# Fitting a minibinder to a sigma factor

The binder covers a mostly helical surface of an RNA polymerase sigma factor from Eubacteriales. At the start, it rests on a patch of aliphatic side chains and a neighbouring cluster of aromatic rings.

Target sequence: MIRIVGQFLEDEKIIELYWVRDQRAITCSQQKYGAYCHKIAQNVLHNESDCEECMNDTWFRAWNSMPTERPGILQAFLGAITRNLSLDRYRKNHSKKRGEGEISYIYEEMQDCISGENMELHVENMELAEMINRFLAGMKTENRRIFVRRYWYFDSIAEIAKRFSISESKVKSSLMRSRESLRKCLAQEGIEV

Starting binder, 63 residues: MSKPLREKLKRVFEESGLEEYFERFYEILVRNGGLNFEAFSEVFSDRELSRIRKAYLRFILEN

Backbone model:
């Protein structure tokens, strides 16, 4: 109902609280960005108890990472921490199904809501999103997970290799072949990029 | 996002004539912990978003 404008401390002031080791930094972060971080965790974990634990871990990590870390955008910094903790907990909870929830989340993100004010542009955007979803769905699971980690989650090659217990060479080969398949798919659909 | 991949994405935005949109796109990307086109649609117009999607595909193909 009501977004309370002006009741939240400015981000620079919250960061200053972290730097002077004032524990109000945590309270202010939770008040201002708790719902944002909770949504990130909920999209991955789907369990309120796990989400609350990830939220508490987020504040702890932010507290311990400053003043060494100097975030330019506090919201983005807290969100990244929350997401990493959520993915780590998800993997721990679903060891044999590693990456399945991430794939479902990615598919949901590809189904964007678009304003209808420009119907021709809207149709074009939907067709591209659908082509990408079909491309992802048609990939072998191992290659799809590697591709998604690289281009949706921006993991480094080394991080992907470690996550899936494979060599960096295999990750690079998988990505190269997947990019070539995407290029062919785009060409078949007549899409120029 | 790793620094090398971020720099490559920025270069693609610059080459696509979208340099003025990169900072806001990157902030939203990091805030959401990944791609989130629903969030992008709240900030960018349909025309801008169409250009951004194509630039992102180019980024994938080239990197």
């Amino acid at each position: 109902m009501i977004r309370i404008v002006g009741q939240f401390l400015e981000d620079e002031k919250i960061i200053e609280l972290y730097w002077v080791r004032d524990q109000r930094a945590i309270t202010c972060s939770q008040q201002k960005y708790g719902a944002y971080c909770h949504k990130i965790a909920q999209n991955v974990l789907h369990n309120e108890s796990d989400c609350e634990e990830c939220m508490n871990d987020t504040w702890f990590r932010a507290w311990n990472s400053m003043p060494t870390e100097r975030p330019g955008i506090l919201q983005a910094f807290l969100g990244a921490i929350t997401r990493n903790l959520s993915l780590d907990r998800y993997r721990k909870n679903h060891s044999k199904k590693r990456g399945e929830g991430e794939i479902s989340y990615i598919y949901e993100e590809m189904q964007d809501c678009i304003s209808g004010e420009n119907m021709e542009l809207h149709v074009e955007n939907m067709e591209l999103a659908e082509m990408i979803n079909r491309f992802l769905a048609g990939m072998k699971t191992e290659n799809r997970r590697i591709f998604v980690r690289r281009y949706w989650y921006f993991d480094s090659i080394a991080e992907i290799a470690k996550r899936f217990s494979i060599s960096e060479s295999k990750v690079k080969s998988s990505l190269m072949r997947s990019r070539e398949s995407l290029r062919k798919c785009l060409a078949q659909e007549g899409i120029e990029v | 996002m790793s620094k090398p991949l971020r720099e490559k994405l920025k270069r693609v935005f610059e080459e696509s004539g979208l340099e003025e949109y990169f900072e806001r796109f990157y902030e939203i990307l990091v805030r959401n912990g990944g791609l989130n086109f629903e969030a992008f649609s709240e900030v960018f117009s349909d025309r801008e978003l169409s250009r951004i999607r194509k630039a992102y595909l180019r980024f994938i193909l080239e990197n």

Every structure and every change in binding here comes from prediction, not measurement. Each variant carries two binder substitutions and is compared with the working design, the best one so far.

## The aromatic cluster and the aliphatic patch

Problem: A variant has phenylalanine in place of Leu35, which rests on the target's Trp152, and leucine in place of Phe59, which grazes target Tyr151 and Phe154. Is binding lost?

Solution: Yes, predicted binding declines. No reliable pose emerges, so the cause is uncertain, though either change of shape could disturb the fit around the target's rings.

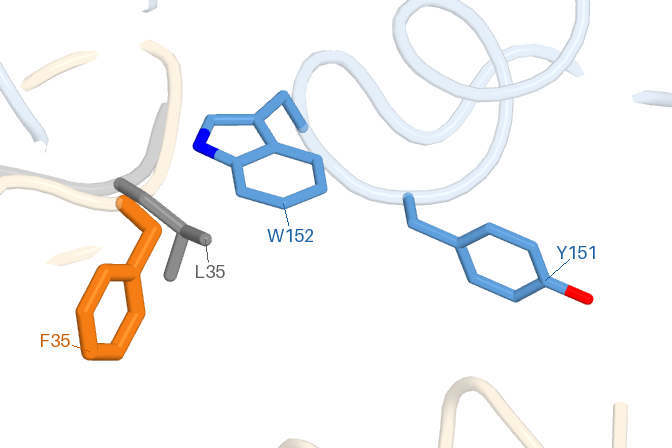
Phenylalanine (new, orange) in place of Leu35 (old, gray), overlaid on the earlier pose by target Tyr151 and Trp152 (blue). Here and below, any dashes link polar atoms that lie close in one sampled model; the text follows the consensus of the predictions, so the two can differ.

Problem: Phe37 has no lasting target contact, while Leu57 nestles against target Leu128, Ile132 and Val193. Are glutamine in place of Phe37 and arginine in place of Leu57 likely to harm binding?

Solution: Yes, they are predicted to be harmful, and the binder cannot be placed with confidence. Burying arginine's charge among hydrocarbon side chains is a plausible cause.

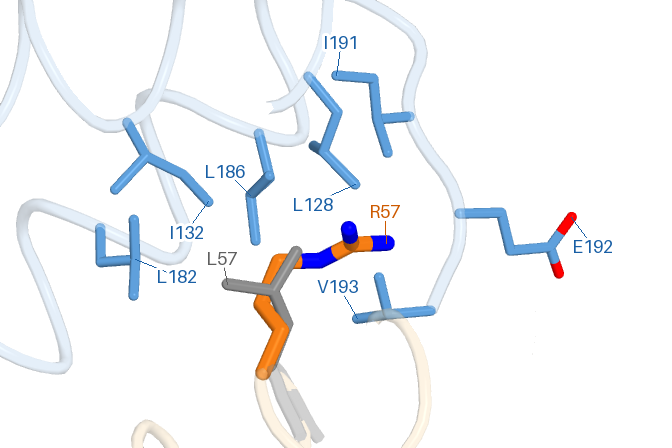
Arginine in place of Leu57, overlaid on the earlier pose near target Leu128, Ile132 and Val193.

Problem: Neither Ser16 nor Phe37 touches the target consistently. Is binding preserved, improved or reduced with glutamate in place of each?

Solution: Improved, by prediction, and this becomes the working design. Glu37 meets target Ala129, while Glu16 stays clear. The pose shifts: binder Met1 and Tyr56 leave target Phe154, and binder Lys3 reaches that ring, the backbone of target Tyr153 and the charge of target Asp155. The gain may come from this repositioning.

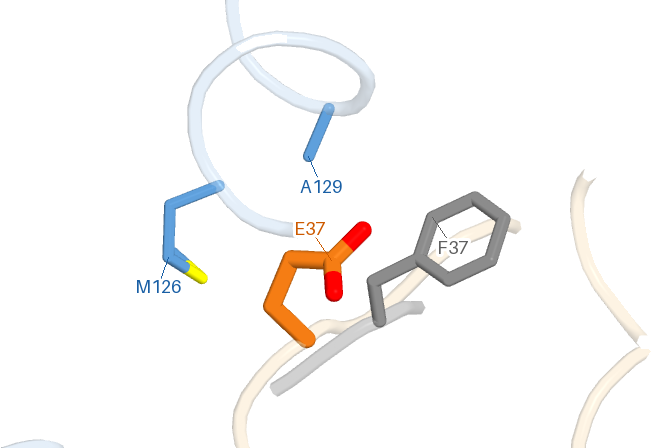
Glutamate in place of Phe37 near target Met126 and Ala129, with the old binder overlaid on the new pose.

## The end of helix 4 and the loop after helix 2

Problem: Gly33 skims target Trp152 and Tyr153. Leu61 lies against target Leu182 and Arg183, with a backbone hydrogen bond to the latter. How does binding shift, if at all, with phenylalanine in place of Gly33 and threonine in place of Leu61?

Solution: Predicted binding shifts sharply downward, with no dependable pose. Threonine is shorter and more polar than leucine, and a ring may crowd the glycine's loop. Either could be responsible.

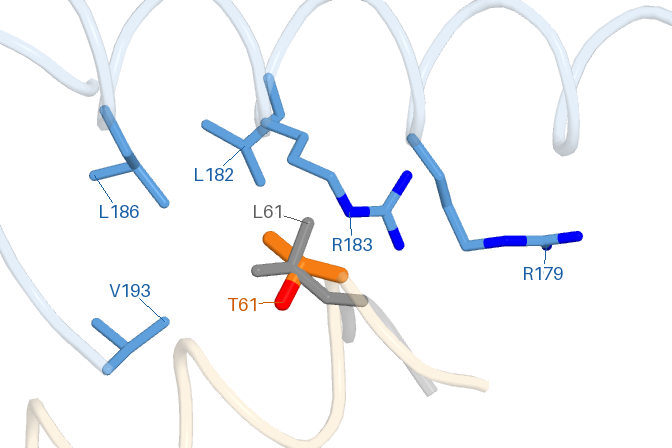
Threonine in place of Leu61, overlaid on the earlier pose near target Leu182, Arg183 and Leu186.

Problem: Leu9 touches target Phe154, and Leu61 sits against target Leu182 and Arg183. Would alanine in place of Leu9 and glutamate in place of Leu61 make binding weaker or stronger?

Solution: Much weaker, the prediction suggests, and the pose is uncertain. Alanine offers little surface to a ring. Despite the nearby arginines, position 61 seems to need hydrophobic bulk more than a complementary charge.

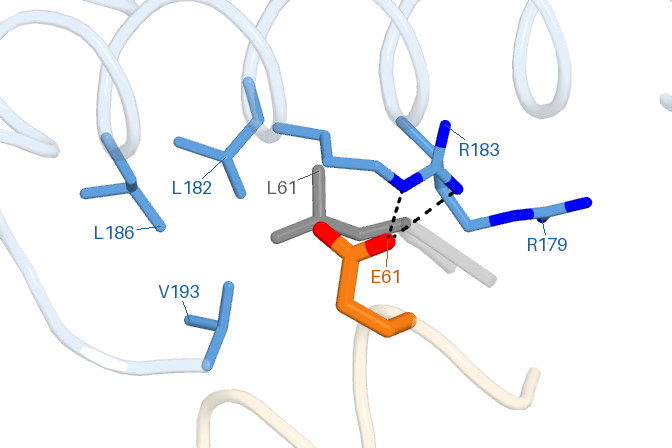
Glutamate in place of Leu61, near target Arg179, Leu182 and Arg183.

Problem: Gly33 only brushes the target, while Phe59 now leans on target Tyr151 and Phe154. Is binding lost with valine in place of Gly33 and tyrosine in place of Phe59?

Solution: Yes, computed binding falls. Val33 meets target Trp152 and Tyr153, and Tyr59 keeps the old ring's partners. The binder also gains contacts with target Tyr36 and Arg83, though its Arg47 leaves target Leu121. These contacts do not explain the decline; the loop may need a backbone shape that glycine adopts most easily.

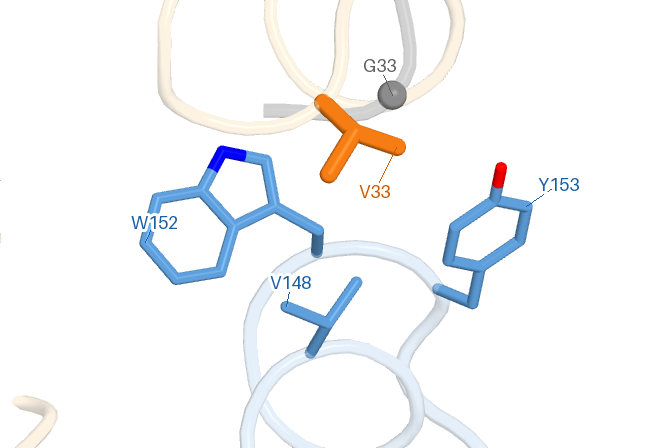
Valine in place of Gly33 near target Trp152 and Tyr153, with the old binder overlaid on the new pose.

## Helix 1, the loop and helix 4

Problem: Leu5 lies on target Arg150 and Phe154, and Gly33 skims target Trp152 and Tyr153. Are aspartate in place of Leu5 and isoleucine in place of Gly33 likely to be harmful?

Solution: Yes, very harmful in the prediction. Asp5 forms a salt bridge with target Arg150 but gives up the hydrophobic packing, and Ile33 touches target Tyr153. The pose moves, returning binder Met1 and Tyr56 to target Phe154 and undoing binder Lys3's contacts. The salt bridge apparently cannot offset these disturbances.

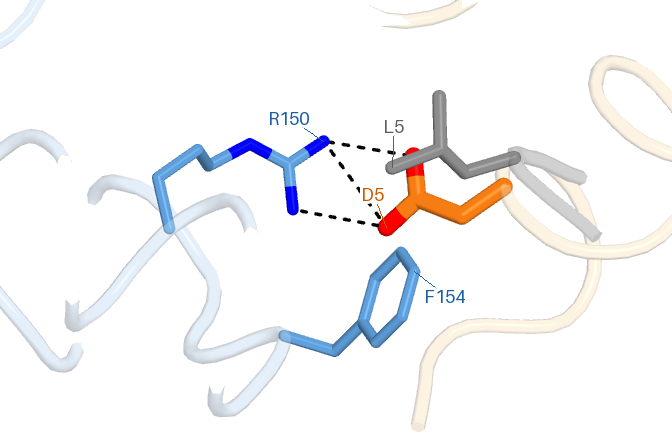
Aspartate in place of Leu5 near target Arg150 and Phe154, with the old binder overlaid on the new pose.

Problem: The same residues change again, with tyrosine in place of Leu5 and leucine in place of Gly33. Is binding preserved, improved or reduced?

Solution: Greatly reduced, as modelled, with no trustworthy pose. Every replacement of Gly33 has accompanied a loss, so the tyrosine need not be to blame.

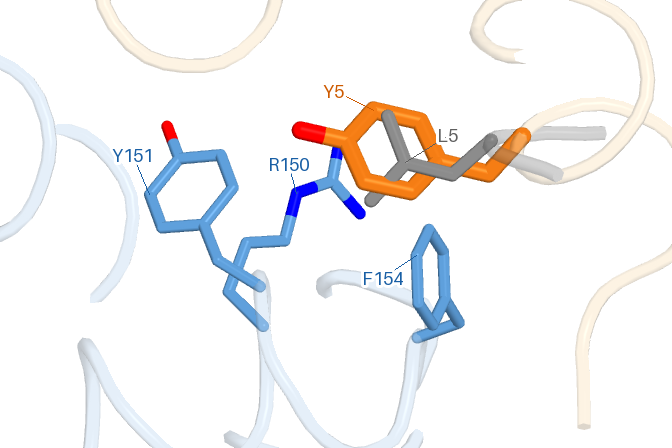
Tyrosine in place of Leu5, overlaid on the earlier pose near target Arg150, Tyr151 and Phe154.

Problem: Leu35 now touches target Ile132, and Leu61 still meets target Leu182 and Arg183. How does binding shift with methionine in place of Leu35 and glutamate in place of Leu61?

Solution: Far downward, by prediction, and no pose is convincing. Methionine is a mild change, and Glu61 has now appeared in two large losses, making it the likelier cause.

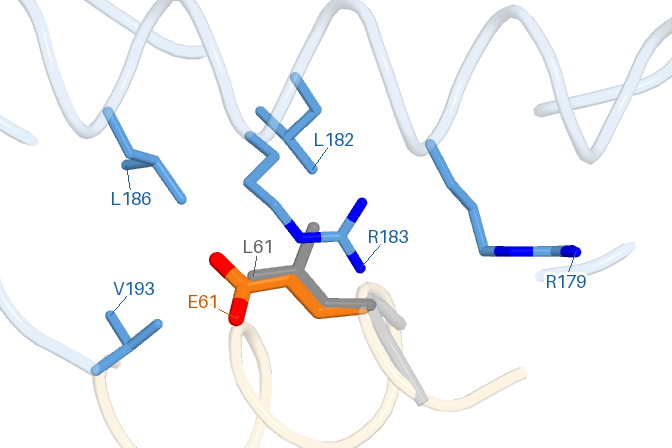
Glutamate in place of Leu61, overlaid on the earlier pose near target Leu182, Arg183 and Leu186.

Problem: Gly34 grazes target Trp152, and Leu57 fills the space by target Leu128, Ile132 and Val193. Would tryptophan in place of Gly34 and serine in place of Leu57 bind weaker or stronger?

Solution: Much weaker is the expectation, with the placement again unresolved. Serine, like arginine, probably suits this oily patch poorly, although tryptophan could also distort the loop.

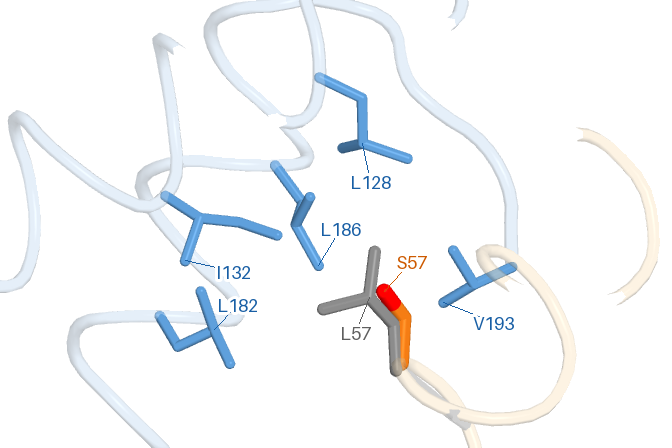
Serine in place of Leu57, overlaid on the earlier pose near target Leu128, Ile132 and Val193.

## Around the start of helix 4

Problem: Val30 touches target Phe154. Asp46 rests on target Leu121 and His122, hydrogen-bonding to His122 and, through the backbone, to Asn125. Is binding lost with threonine in place of Val30 and proline in place of Asp46?

Solution: No, predicted binding rises, and both are carried forward. Thr30 keeps valine's contact. Pro46 sits against target Asn118 and Leu121 and retains the backbone bond. Binder Arg47 gains a salt bridge to target Glu117, while binder Lys3 loses its own. Proline often suits a helix's first turn and may steady this one.

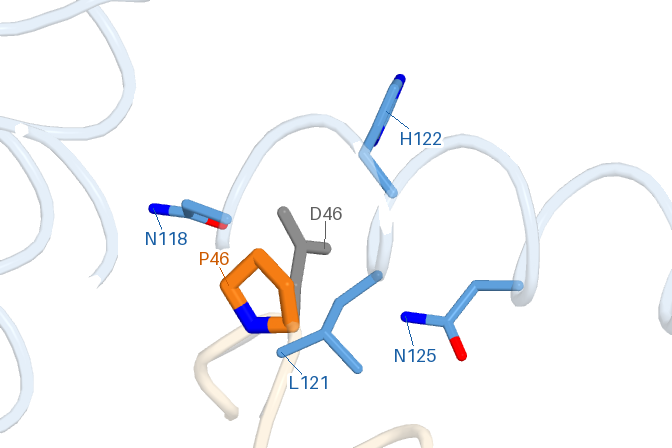
Proline in place of Asp46 near target Asn118, Leu121, His122 and Asn125, with the old binder overlaid on the new pose.

Problem: Tyr21 has no persistent target contact, and Arg53 lies on target Leu128. Are lysine in place of Tyr21 and phenylalanine in place of Arg53 likely to be harmful?

Solution: No, they are predicted to be about neutral, and the working design stays. Lys21 remains clear, while Phe53 covers target Asn125 and Leu128. Gains elsewhere, including binder Lys3's restored salt bridge, may be cancelled as binder Leu29 and Thr30 leave target Phe154.

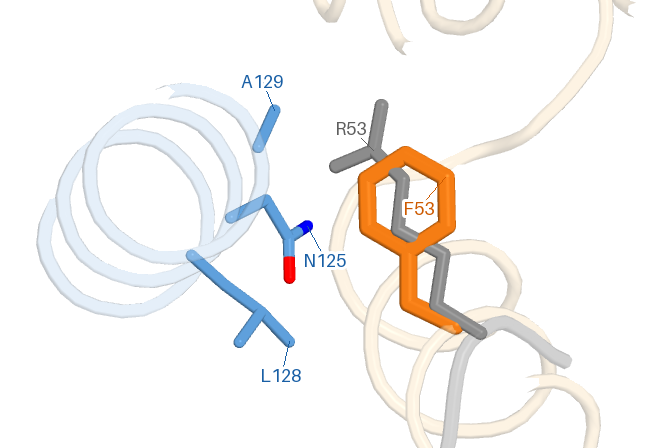
Phenylalanine in place of Arg53, near target Asn125, Leu128 and Ala129.

Problem: Glu42 forms a salt bridge with target Lys39 and a hydrogen bond with target Asn43. Is binding preserved, improved or reduced with tyrosine in place of Glu42 and, again, phenylalanine in place of Arg53?

Solution: Improved, the model indicates, and both enter the working design. Tyr42 lies against target Tyr36 and Lys39, with a backbone bond to Asn43. Phe53 repeats its contacts, and binder Glu37 gains a hydrogen bond to target His122. Tyrosine's broad face may be worth more than an exposed salt bridge, though neither substitution is tested alone.

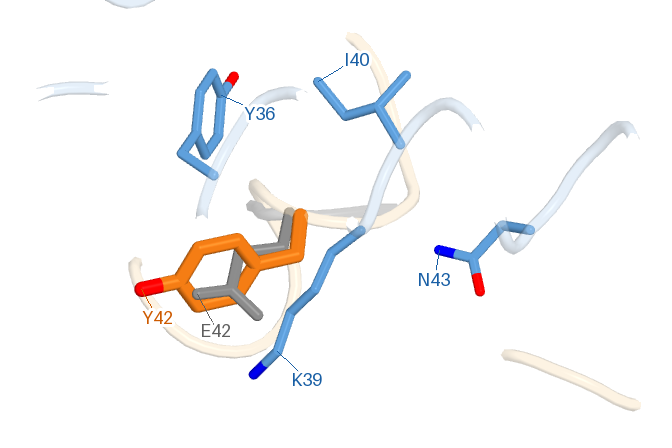
Tyrosine in place of Glu42, near target Tyr36, Lys39 and Asn43.

## The aromatic cluster and the loop before helix 4

Problem: Leu5 still touches target Arg150 and Phe154, and Tyr56 hydrogen-bonds to the backbone of target Tyr151. How does binding shift with phenylalanine in place of each?

Solution: Upward, in the prediction, giving a new working design. Phe5 adds target Tyr151 to leucine's partners, although binder Phe59 leaves it. Phe56 trades the hydrogen bond for contact with target Trp152. Ring packing plausibly helps, and the earlier loss with Tyr5 may reflect its hydroxyl or the accompanying Leu33.

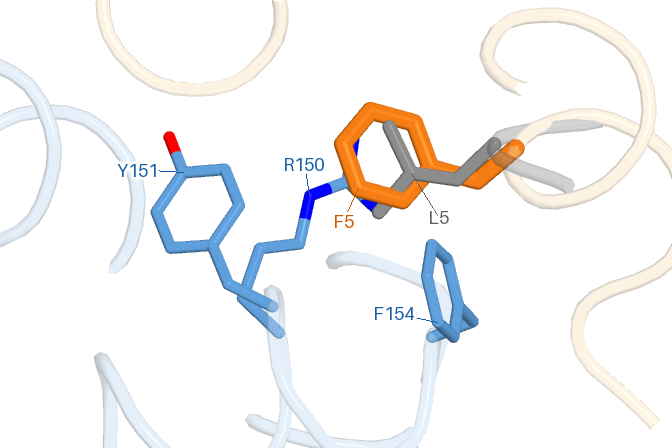
Phenylalanine in place of Leu5, near target Arg150, Tyr151 and Phe154.

Problem: Phe44 just grazes target Arg83, and Phe59 now only skims target Phe154. Would leucine in place of Phe44 and aspartate in place of Phe59 bind weaker or stronger?

Solution: Much weaker, by prediction. Leu44 still grazes that arginine, and Asp59 holds no contact. Contacts appear at target Leu87, Arg91 and Ala129, while binder Phe5, Leu29 and Gly33 each lose one around the aromatic cluster. The two phenylalanines may support the binder's own fold.

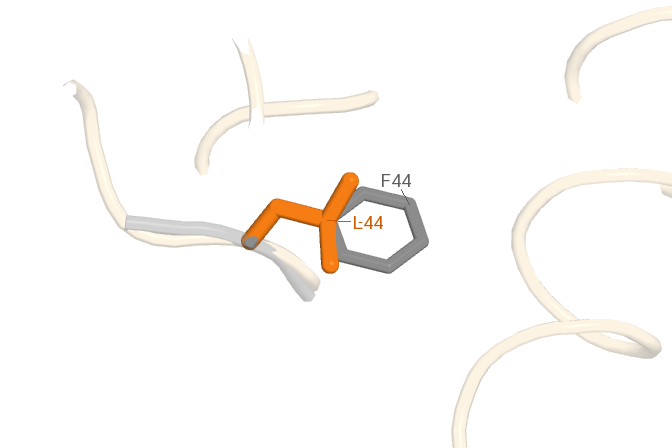
Leucine in place of Phe44, with no target residue close enough to be drawn.

## What this target wants

The best design carries Phe5, Glu16, Thr30, Glu37, Tyr42, Pro46, Phe53 and Phe56. It has a confidently modelled interface and is predicted to bind far better than the start.

Best sequence: MSKPFREKLKRVFEEEGLEEYFERFYEILTRNGGLNEEAFSYVFSPRELSRIFKAFLRFILEN

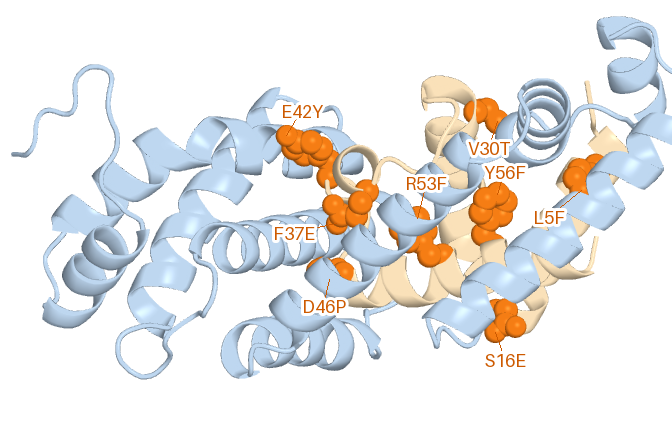
The final complex, target pale blue and binder pale orange, with side chains that differ from the start as orange spheres.

The predictions favor two hydrophobic anchors. In one, binder Leu57 meets target Leu128, Ile132 and Val193, and binder Leu61 meets target Leu182 and Arg183, with binder Phe53 and Ile60 alongside. In the other, binder Phe5, Leu9, Tyr26, Leu29, Leu35 and Phe56 surround target Tyr151, Trp152 and Phe154.

Around these anchors, they favor an aromatic ring at binder position 42, proline at 46, and polar partners: binder Glu37 for target His122, and binder Arg47 for target Glu108, Asp112 and Glu117.

They disfavor polar or charged side chains at binder positions 57 and 61, aspartate at 5, bulk at Gly33, and replacing Leu35 or Phe59. Because every substitution comes paired with another, each preference remains an inference.